# Shaping an antibody Fv against ribosomal protein bS6

The target is small ribosomal subunit protein bS6 from a Deltaproteobacteria bacterium: MQQYETLFVLHPEVPEAHVREIIERAKKLLEGMGAQVGQVHEWGLRDLAYPIQKLRRGNYVVIEYAATGEAVRELERTLRIADEVLRYISVRAAEVTRKVRPSRRKPVRPAAVADAPATVE

The starting Fv, with its heavy chain (HC) and light chain (LC) each numbered sequentially: VH: EVKLVESGGGLVQPGGSLRLACATSGFNFENRRMSWVRQPPGKALEWLGFIRAEWKGGTTEYSASVKGRFTISRDNSQSSLYLQMNTLRAEDSATYYCARGGKWFLKYFAYWGQGTLVTVSA VL: DIVMTQSPSSLAVSAGEKVTMNCKSSQSLYFLGYQSNQLAWYQQKPGQSPKLLIYWASKRASGVPDRFTGSGSGTDFALTISSVQAEDLAVYYCKQDYFGSTFGGGTKLEIK

Predicted structure:
Amino acid sequence: MQQYETLFVLHPEVPEAHVREIIERAKKLLEGMGAQVGQVHEWGLRDLAYPIQKLRRGNYVVIEYAATGEAVRELERTLRIADEVLRYISVRAAEVTRKVRPSRRKPVRPAAVADAPATVE
Amino acid sequence: EVKLVESGGGLVQPGGSLRLACATSGFNFENRRMSWVRQPPGKALEWLGFIRAEWKGGTTEYSASVKGRFTISRDNSQSSLYLQMNTLRAEDSATYYCARGGKWFLKYFAYWGQGTLVTVSA
Amino acid sequence: DIVMTQSPSSLAVSAGEKVTMNCKSSQSLYFLGYQSNQLAWYQQKPGQSPKLLIYWASKRASGVPDRFTGSGSGTDFALTISSVQAEDLAVYYCKQDYFGSTFGGGTKLEIK
């Protein structure tokens, strides 16, 4: 079990109710694989570091959670194939429960997400 | 109202080429993946492939039966989907449909055109 | 490739009877990311384009009568019509969406 933060960026035209559906599906996936989901941060619409076609903004979400690496990979696979997701990135954070007090770090910066792959079914 | 209209079908000889179009209206075409499906007369439906929205890279996936011979493309400014069919064979004779999914992340085909008939014969 | 097998290939029943048709996949269709089986059912009436009936194995599409019920999970799925009506004359197709898409061979339903 390791502490992770996953940031994903949604198409700006995705309705707010649908954003919540996507978040709930992500949480259910993680919990179903034994993960402990922490805070979910909805950063809202923000500028993209690199525009995609005519899109200059995205809707940013960060999920904090403790999980196995397998759970992270399955979450990323799900985000990669979702039509609504422009970008995603996961980072490992300080351990929550064992040796090091969890840090209250800011979520992954939007510029780092701009390099994440946008493809694959 | 979502509307999908296929065109470009007709009679073509084996080894020939044909380009189908699917004109769309009633939704933001550039935000949706689009699919092609065919049905030989009296036979089952067969999925051919899809093309993703541009922000997902505009990439395509194909069934094994048409990979390398068929190309799916889109023109977002015209809200149109295309199927370029090369090296046509008799078994490619079918009604060709374009299809769109329902909600954003759901892959089932909620919307279908009326189809366009392609006949490949000597 | 995922192979989809439908059975029976055809059947005929009297109006008001209950029918069940089956769809089997060569591998599990359960997708962890959506907590659902990636299986849909379509109805194609004579001379018409297909129409979506069921998605995610058991969810009815909008406007579909509640006499249509999808069931099953993993590799084994069924479509049940609780009381067949004359307008249900059609070919019924299952389709997997786990990896690409694959239709089954269809089940033709006739009304005696």

Every structure and binding outcome here is computed, and none is measured in a laboratory.

## HC Trp55→Leu and HC Trp104→Ala

Would you expect HC Trp55→Leu with HC Trp104→Ala to help this binder engage the target? No, the pair is predicted to hinder engagement severely.

HC Trp55, in CDR-H2, rests against target His11, Leu55 and Leu86 and hydrogen-bonds to the backbone of target Asp83. HC Trp104, in CDR-H3, covers target His11, Val14 and Glu84. The mutant cannot be placed reliably on the target. Losing so much aromatic surface is a likely cause, though we cannot divide the blame between the changes.

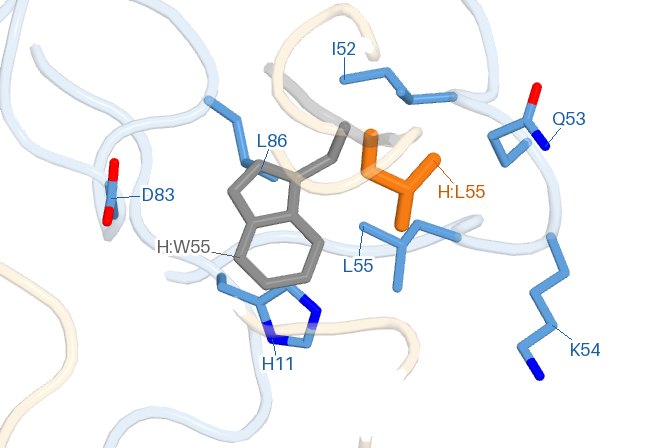
HC Trp55→Leu is overlaid on the earlier pose near target His11, Leu55, Asp83 and Leu86, with the old side chain gray, the new one orange and target residues blue. Each close-up shows one of several predicted models, with close polar atoms joined by dashes; a bond that most other predictions lack is treated as absent in the text.

## LC Tyr34→Asn

In which direction does binding move with LC Tyr34→Asn? Downward: predicted binding deteriorates sharply.

This CDR-L1 tyrosine lies against target Thr78, while its backbone hydrogen-bonds to target Arg25. Asparagine could in principle keep a backbone bond, yet the mutant has no dependable binding position. That suggests the large ring itself matters.

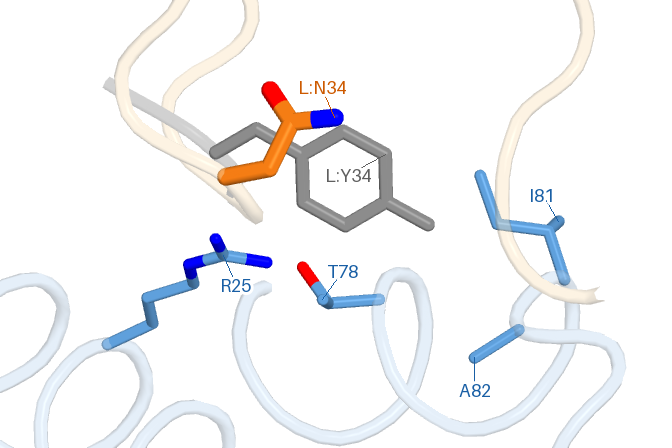
LC Tyr34→Asn is shown with target Arg25, Thr78, Ile81 and Ala82.

## LC Gly33→Ser

True or false: LC Gly33→Ser strengthens binding? False; modelled binding gets much weaker.

This CDR-L1 glycine only grazes target Arg25, Leu29, Glu74 and Thr78, but with serine the arrangement of the complex becomes uncertain. Such faint contacts do not explain the loss. Perhaps there is no room for a side chain, or the loop needs a backbone shape that glycine adopts most easily.

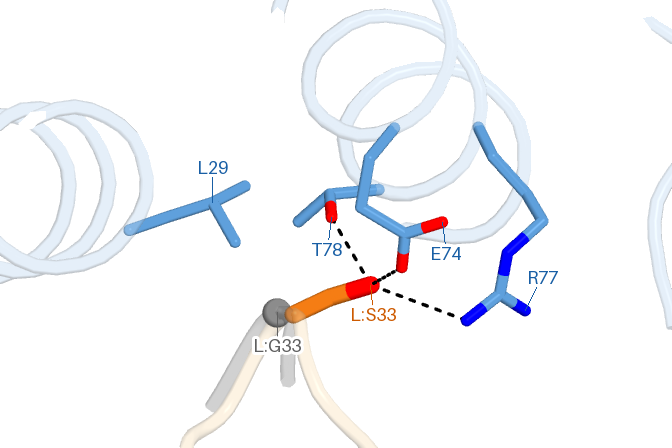
LC Gly33→Ser appears beside target Leu29, Glu74, Arg77 and Thr78.

## HC Asn31→Leu and LC Gly33→Ser

Does HC Asn31→Leu combined with LC Gly33→Ser damage binding? It does; predicted binding suffers.

HC Asn31, in CDR-H1, hydrogen-bonds to target His11 and Glu13, which a leucine side chain cannot do. The drop is smaller than with the serine alone, but neither mutant settles into a trustworthy complex, so the contacts cannot tell us why.

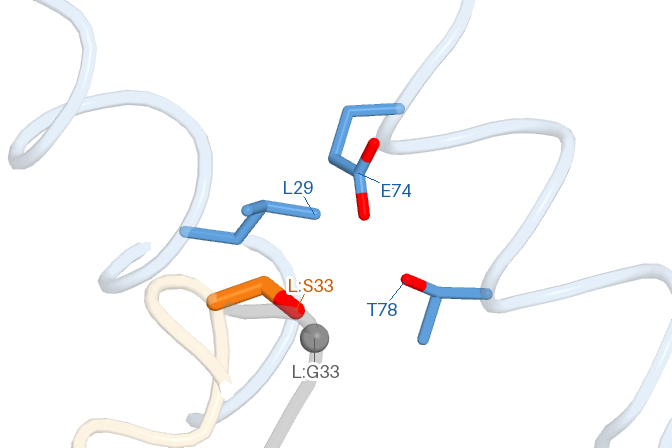
LC Gly33→Ser is laid onto the earlier pose near target Leu29, Glu74 and Thr78.

## HC Trp104→Tyr, HC Phe105→His, LC Phe31→Tyr and LC Leu32→Val

If HC Trp104→Tyr, HC Phe105→His, LC Phe31→Tyr and LC Leu32→Val went in together, would the complex be more or less stable? Far less stable, according to the prediction.

Next to HC Trp104, HC Phe105 meets target His18 and Glu84. In CDR-L1, LC Phe31 leans on target Ile81 and LC Leu32 on target Glu74. Each replacement looks modest, but each is smaller or more polar, and together they may loosen both loops. The mutant's placement is too uncertain to trace new contacts.

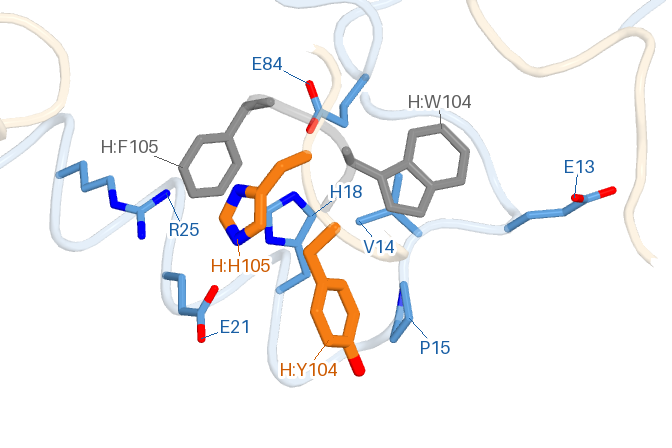
HC Trp104→Tyr and HC Phe105→His are shown with target Val14, His18 and Glu84.

## HC Trp55→Tyr

Would swapping the working design, still the starting Fv, for the HC Trp55→Tyr mutant improve our hit? Yes, it is a predicted improvement.

Tyrosine keeps the contacts with target His11, Leu55 and Leu86 and the hydrogen bond to the backbone of target Asp83, and now also nestles against that aspartate. A slimmer aromatic ring seems to fit this site better, even though the salt bridge from HC Glu30 to target Lys54 disappears. This mutant becomes the working design.

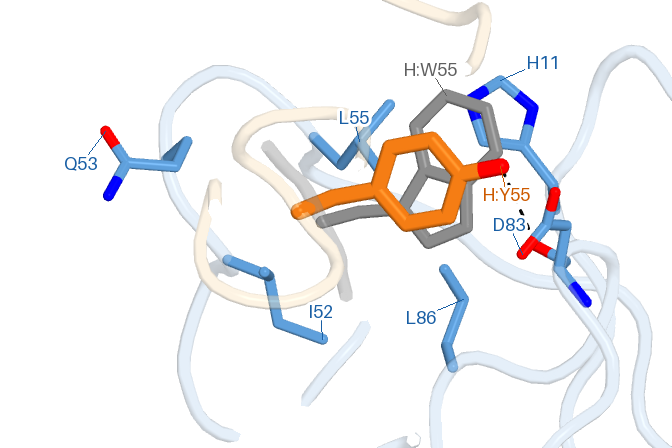
HC Trp55→Tyr sits among target His11, Leu55, Asp83 and Leu86.

## HC Phe50→Ile, HC Arg52→Ile, HC Trp104→His and LC Phe31→Asn

Would you expect HC Phe50→Ile, HC Arg52→Ile, HC Trp104→His and LC Phe31→Asn to help engagement? No, they are expected to hinder it greatly.

HC Phe50 and HC Arg52, in CDR-H2, merely brush target Glu121. By contrast, HC Trp104 spreads over target His11, Glu13, Val14 and Glu84, and LC Phe31 covers target Ile81. Making those last rings into smaller, polar side chains plausibly explains why no convincing complex emerges, although no change is isolated here.

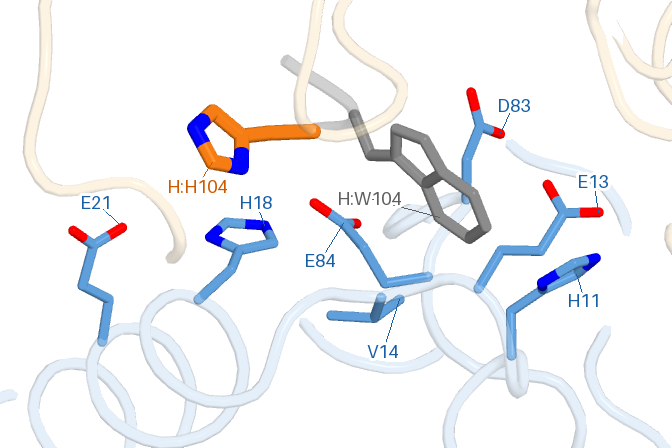
HC Trp104→His is drawn with target His11, Glu13, Val14 and Glu84.

## HC Arg52→Trp and HC Lys107→Phe

Which way does binding go with HC Arg52→Trp and HC Lys107→Phe? Upward: computed binding improves.

HC position 52 trades a faint contact with target Glu121 for a ring against target Ile81. In CDR-H3, HC Lys107 gives up its salt bridge to target Glu121, and the phenylalanine only just reaches target Ile81.

The binder also shifts. HC Trp104 gains target His18 and Asp83, while HC Lys56 loses its packing against target Asp83, and LC Trp56 against target Arg25. The new nonpolar contacts and altered seating may together outweigh the salt bridge. Both changes enter the working design.

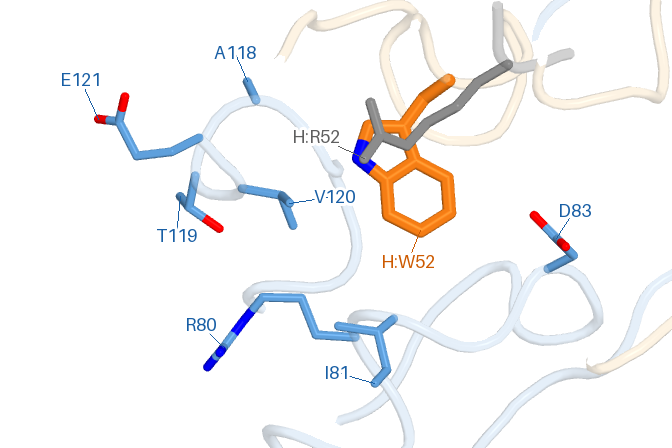
HC Arg52→Trp appears with target Arg80, Ile81, Asp83 and Glu121.

## HC Glu54→Lys

True or false: HC Glu54→Lys strengthens binding? False; binding is predicted to become far weaker.

Either side chain at this CDR-H2 position lies along target Gln53, but lysine brings a positive charge close to target Lys54. With the packing preserved, repulsion is the likeliest explanation.

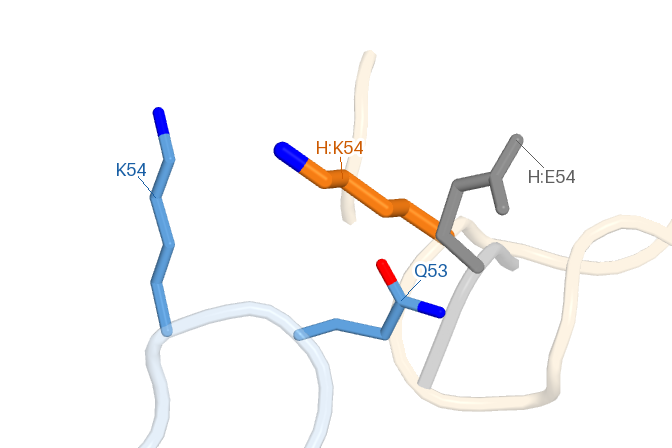
HC Glu54→Lys is shown beside target Gln53 and Lys54.

## HC Trp104→Ile

Does HC Trp104→Ile damage binding? It does; modelled binding suffers badly.

In the working design, the tryptophan spans target His11, Val14, His18, Asp83 and Glu84. Isoleucine keeps only target His18, the binder moves, and LC Phe31 loses contact with target Arg77. Here the tryptophan is changed alone, so we can infer that hydrophobicity is not enough and that the broad, flat ring probably matters.

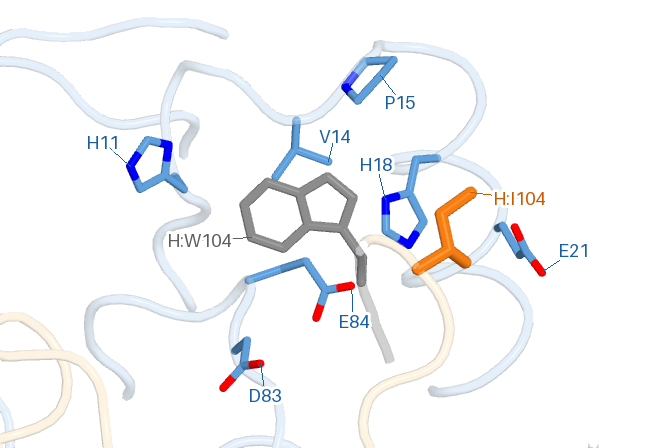
HC Trp104→Ile is drawn among target His11, Val14, His18, Asp83 and Glu84.

## LC Leu32→Lys

If LC Leu32→Lys went into the binder, would the complex be more or less stable? More stable, by prediction.

The leucine by now rests against target Leu29 and Met33, whereas lysine only skims those residues and target Glu74. Looser contact does not explain a gain. A positive charge near that glutamate may help, but no salt bridge appears. The lysine is carried forward.

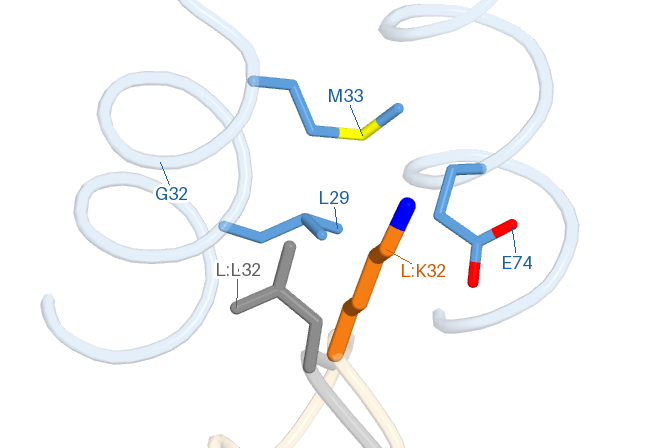
LC Leu32→Lys appears near target Leu29, Met33 and Glu74.

## HC Trp52→Val, HC Gly101→Pro, HC Phe105→Gly and LC Gly100→Leu

Would a mutant with HC Trp52→Val, HC Gly101→Pro, HC Phe105→Gly and LC Gly100→Leu improve on the working design? Yes, it is a computed step forward.

HC Val52 gives up the tryptophan's contact with target Ile81 and lightly touches target Asp83. HC Phe105 lies against target Arg25, Ala82 and Glu84, while its glycine replacement scarcely meets target Asp83 and Glu84. HC position 101, in CDR-H3, makes no lasting contact either way, and LC Leu100, in CDR-L3, newly brushes target Thr119.

These contacts do not account for the improvement. The binder shifts, so a reshaped CDR-H3 may seat it better, but no single change can take the credit. All four join the working design.

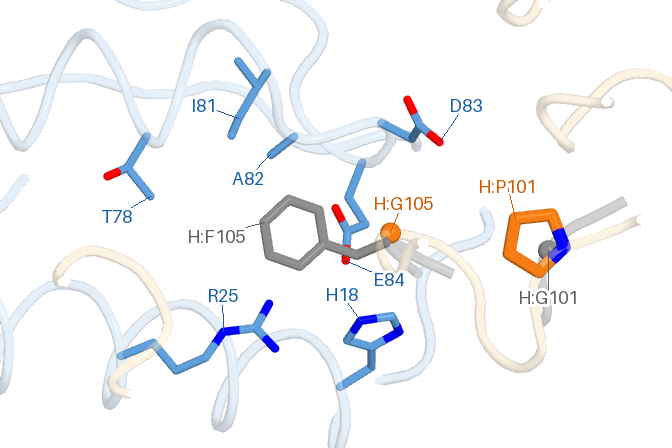
HC Phe105→Gly and HC Gly101→Pro are shown with target Arg25, Ala82, Asp83 and Glu84.

## HC Glu54→Asp

Would you expect HC Glu54→Asp to help the binder engage? No, predicted engagement seems about the same.

Aspartate keeps both the negative charge and the contact with target Gln53. Set beside the lysine mutant, this suggests that charge matters more than length here. The working design keeps its glutamate.

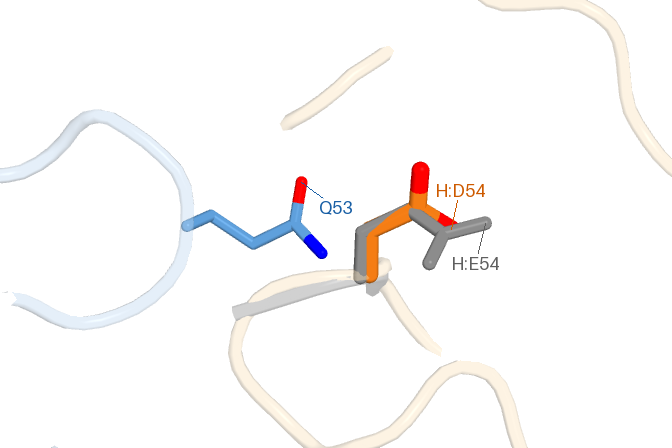
HC Glu54→Asp is drawn next to target Gln53.

## HC Asn31→Met and LC Lys32→Tyr

In which direction do HC Asn31→Met and LC Lys32→Tyr move binding? Downward: computed binding deteriorates steeply.

HC Met31 still touches target His11 and Glu13, but the hydrogen bonds are gone. LC Tyr32 fits more closely than the lysine, lying against target Leu29, Gly32 and Met33 and hydrogen-bonding to that glycine's backbone. As the binder shifts, HC Arg33 gains a hydrogen bond to the backbone of target Ile81 and LC Phe31 reaches target Arg77, while LC Gln35 loses its bond to the backbone of target Arg25.

The lost hydrogen bonds may be worth more than all the gains, though we cannot separate the two changes. Neither is kept.

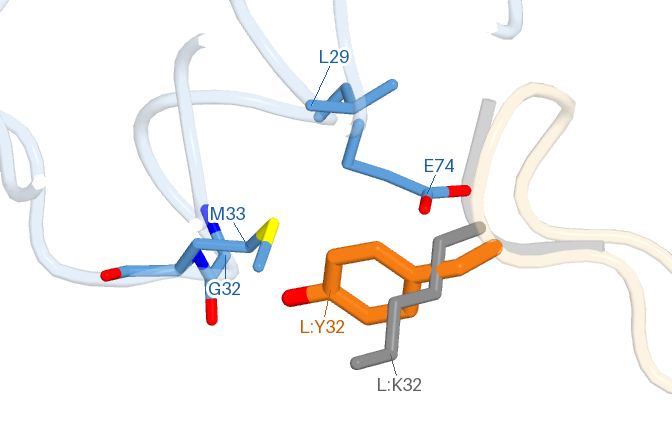
LC Lys32→Tyr appears with target Leu29, Gly32, Met33 and Glu74.

## HC Glu30→Asp and HC Tyr55→Lys

True or false: HC Glu30→Asp with HC Tyr55→Lys strengthens binding? False; expected binding is much weaker.

HC Glu30, in CDR-H1, sits near the like-charged target Glu13, and aspartate retains that charge. At HC position 55, lysine replaces a ring with a flexible, charged chain at a site lined by target Leu55 and Leu86. That seems the likelier culprit, but the changes come together and the mutant's binding position is unresolved. The working design stands.

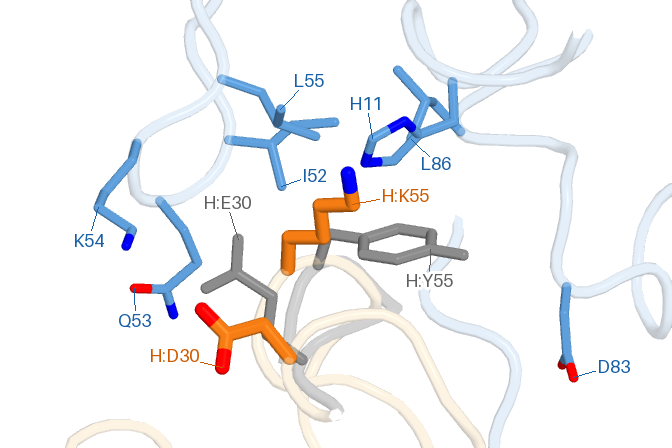
The HC Tyr55→Lys and HC Glu30→Asp mutant is overlaid on the earlier pose near target His11, Lys54, Leu55, Asp83 and Leu86.

## What does this target want from a binder?

The best design carries HC Arg52→Val, HC Trp55→Tyr, HC Gly101→Pro, HC Phe105→Gly, HC Lys107→Phe, LC Leu32→Lys and LC Gly100→Leu. It is predicted to bind far better than the starting Fv, and its interface is modelled with confidence.

Its sequence is: VH: EVKLVESGGGLVQPGGSLRLACATSGFNFENRRMSWVRQPPGKALEWLGFIVAEYKGGTTEYSASVKGRFTISRDNSQSSLYLQMNTLRAEDSATYYCARPGKWGLFYFAYWGQGTLVTVSA VL: DIVMTQSPSSLAVSAGEKVTMNCKSSQSLYFKGYQSNQLAWYQQKPGQSPKLLIYWASKRASGVPDRFTGSGSGTDFALTISSVQAEDLAVYYCKQDYFLSTFGGGTKLEIK

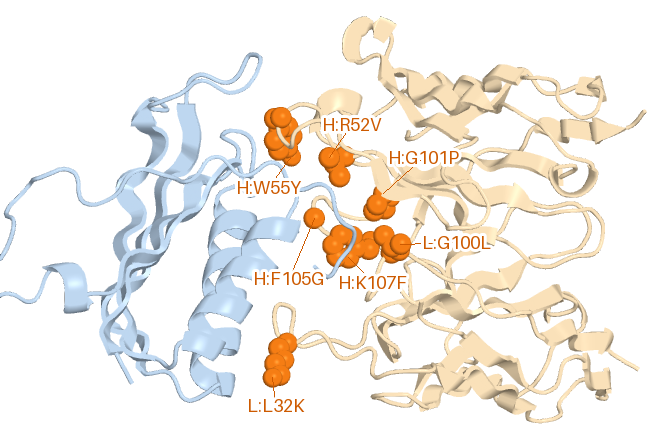
The whole final complex shows the target in pale blue and the binder in pale orange, with side chains that differ from the start as orange spheres.

The predictions favor aromatic rings around target His11: tryptophan at HC 104, reaching target Glu13, Val14 and Glu84, and tyrosine at HC 55, against target Leu55, Asp83 and Leu86. Polar contacts surround them. HC Asn28 and HC Asn31 hydrogen-bond to target Glu13, the latter also to target His11. HC Arg33 forms a salt bridge with target Asp83, and HC Lys56 bonds to the backbone of target Arg80, Ala82 and Val85. None of these polar residues is tested alone. At HC 54, either acidic side chain serves.

On the light chain, the predictions favor glycine at LC 33, tyrosine at LC 34 against target Arg25 and Thr78, and lysine over leucine at LC 32. LC Phe31 covers target Thr78 and Ile81, and LC Gln35 holds the backbone of target Arg25. Further rings, HC Phe50, HC Phe107, LC Tyr98 and LC Phe99, meet the target's tail from Ala118 to Val120.

The predictions argue against shrinking HC Trp104 or LC Tyr34, giving LC Gly33 a side chain, or placing a positive charge at HC 54. With less certainty, they also discourage losing the ring at HC 55 or the hydrogen bonds at HC 31. Bulk at HC 52 and HC 105 appears dispensable, at least alongside the accompanying changes, so what the predictions seem to reward is where a ring sits more than how many rings there are.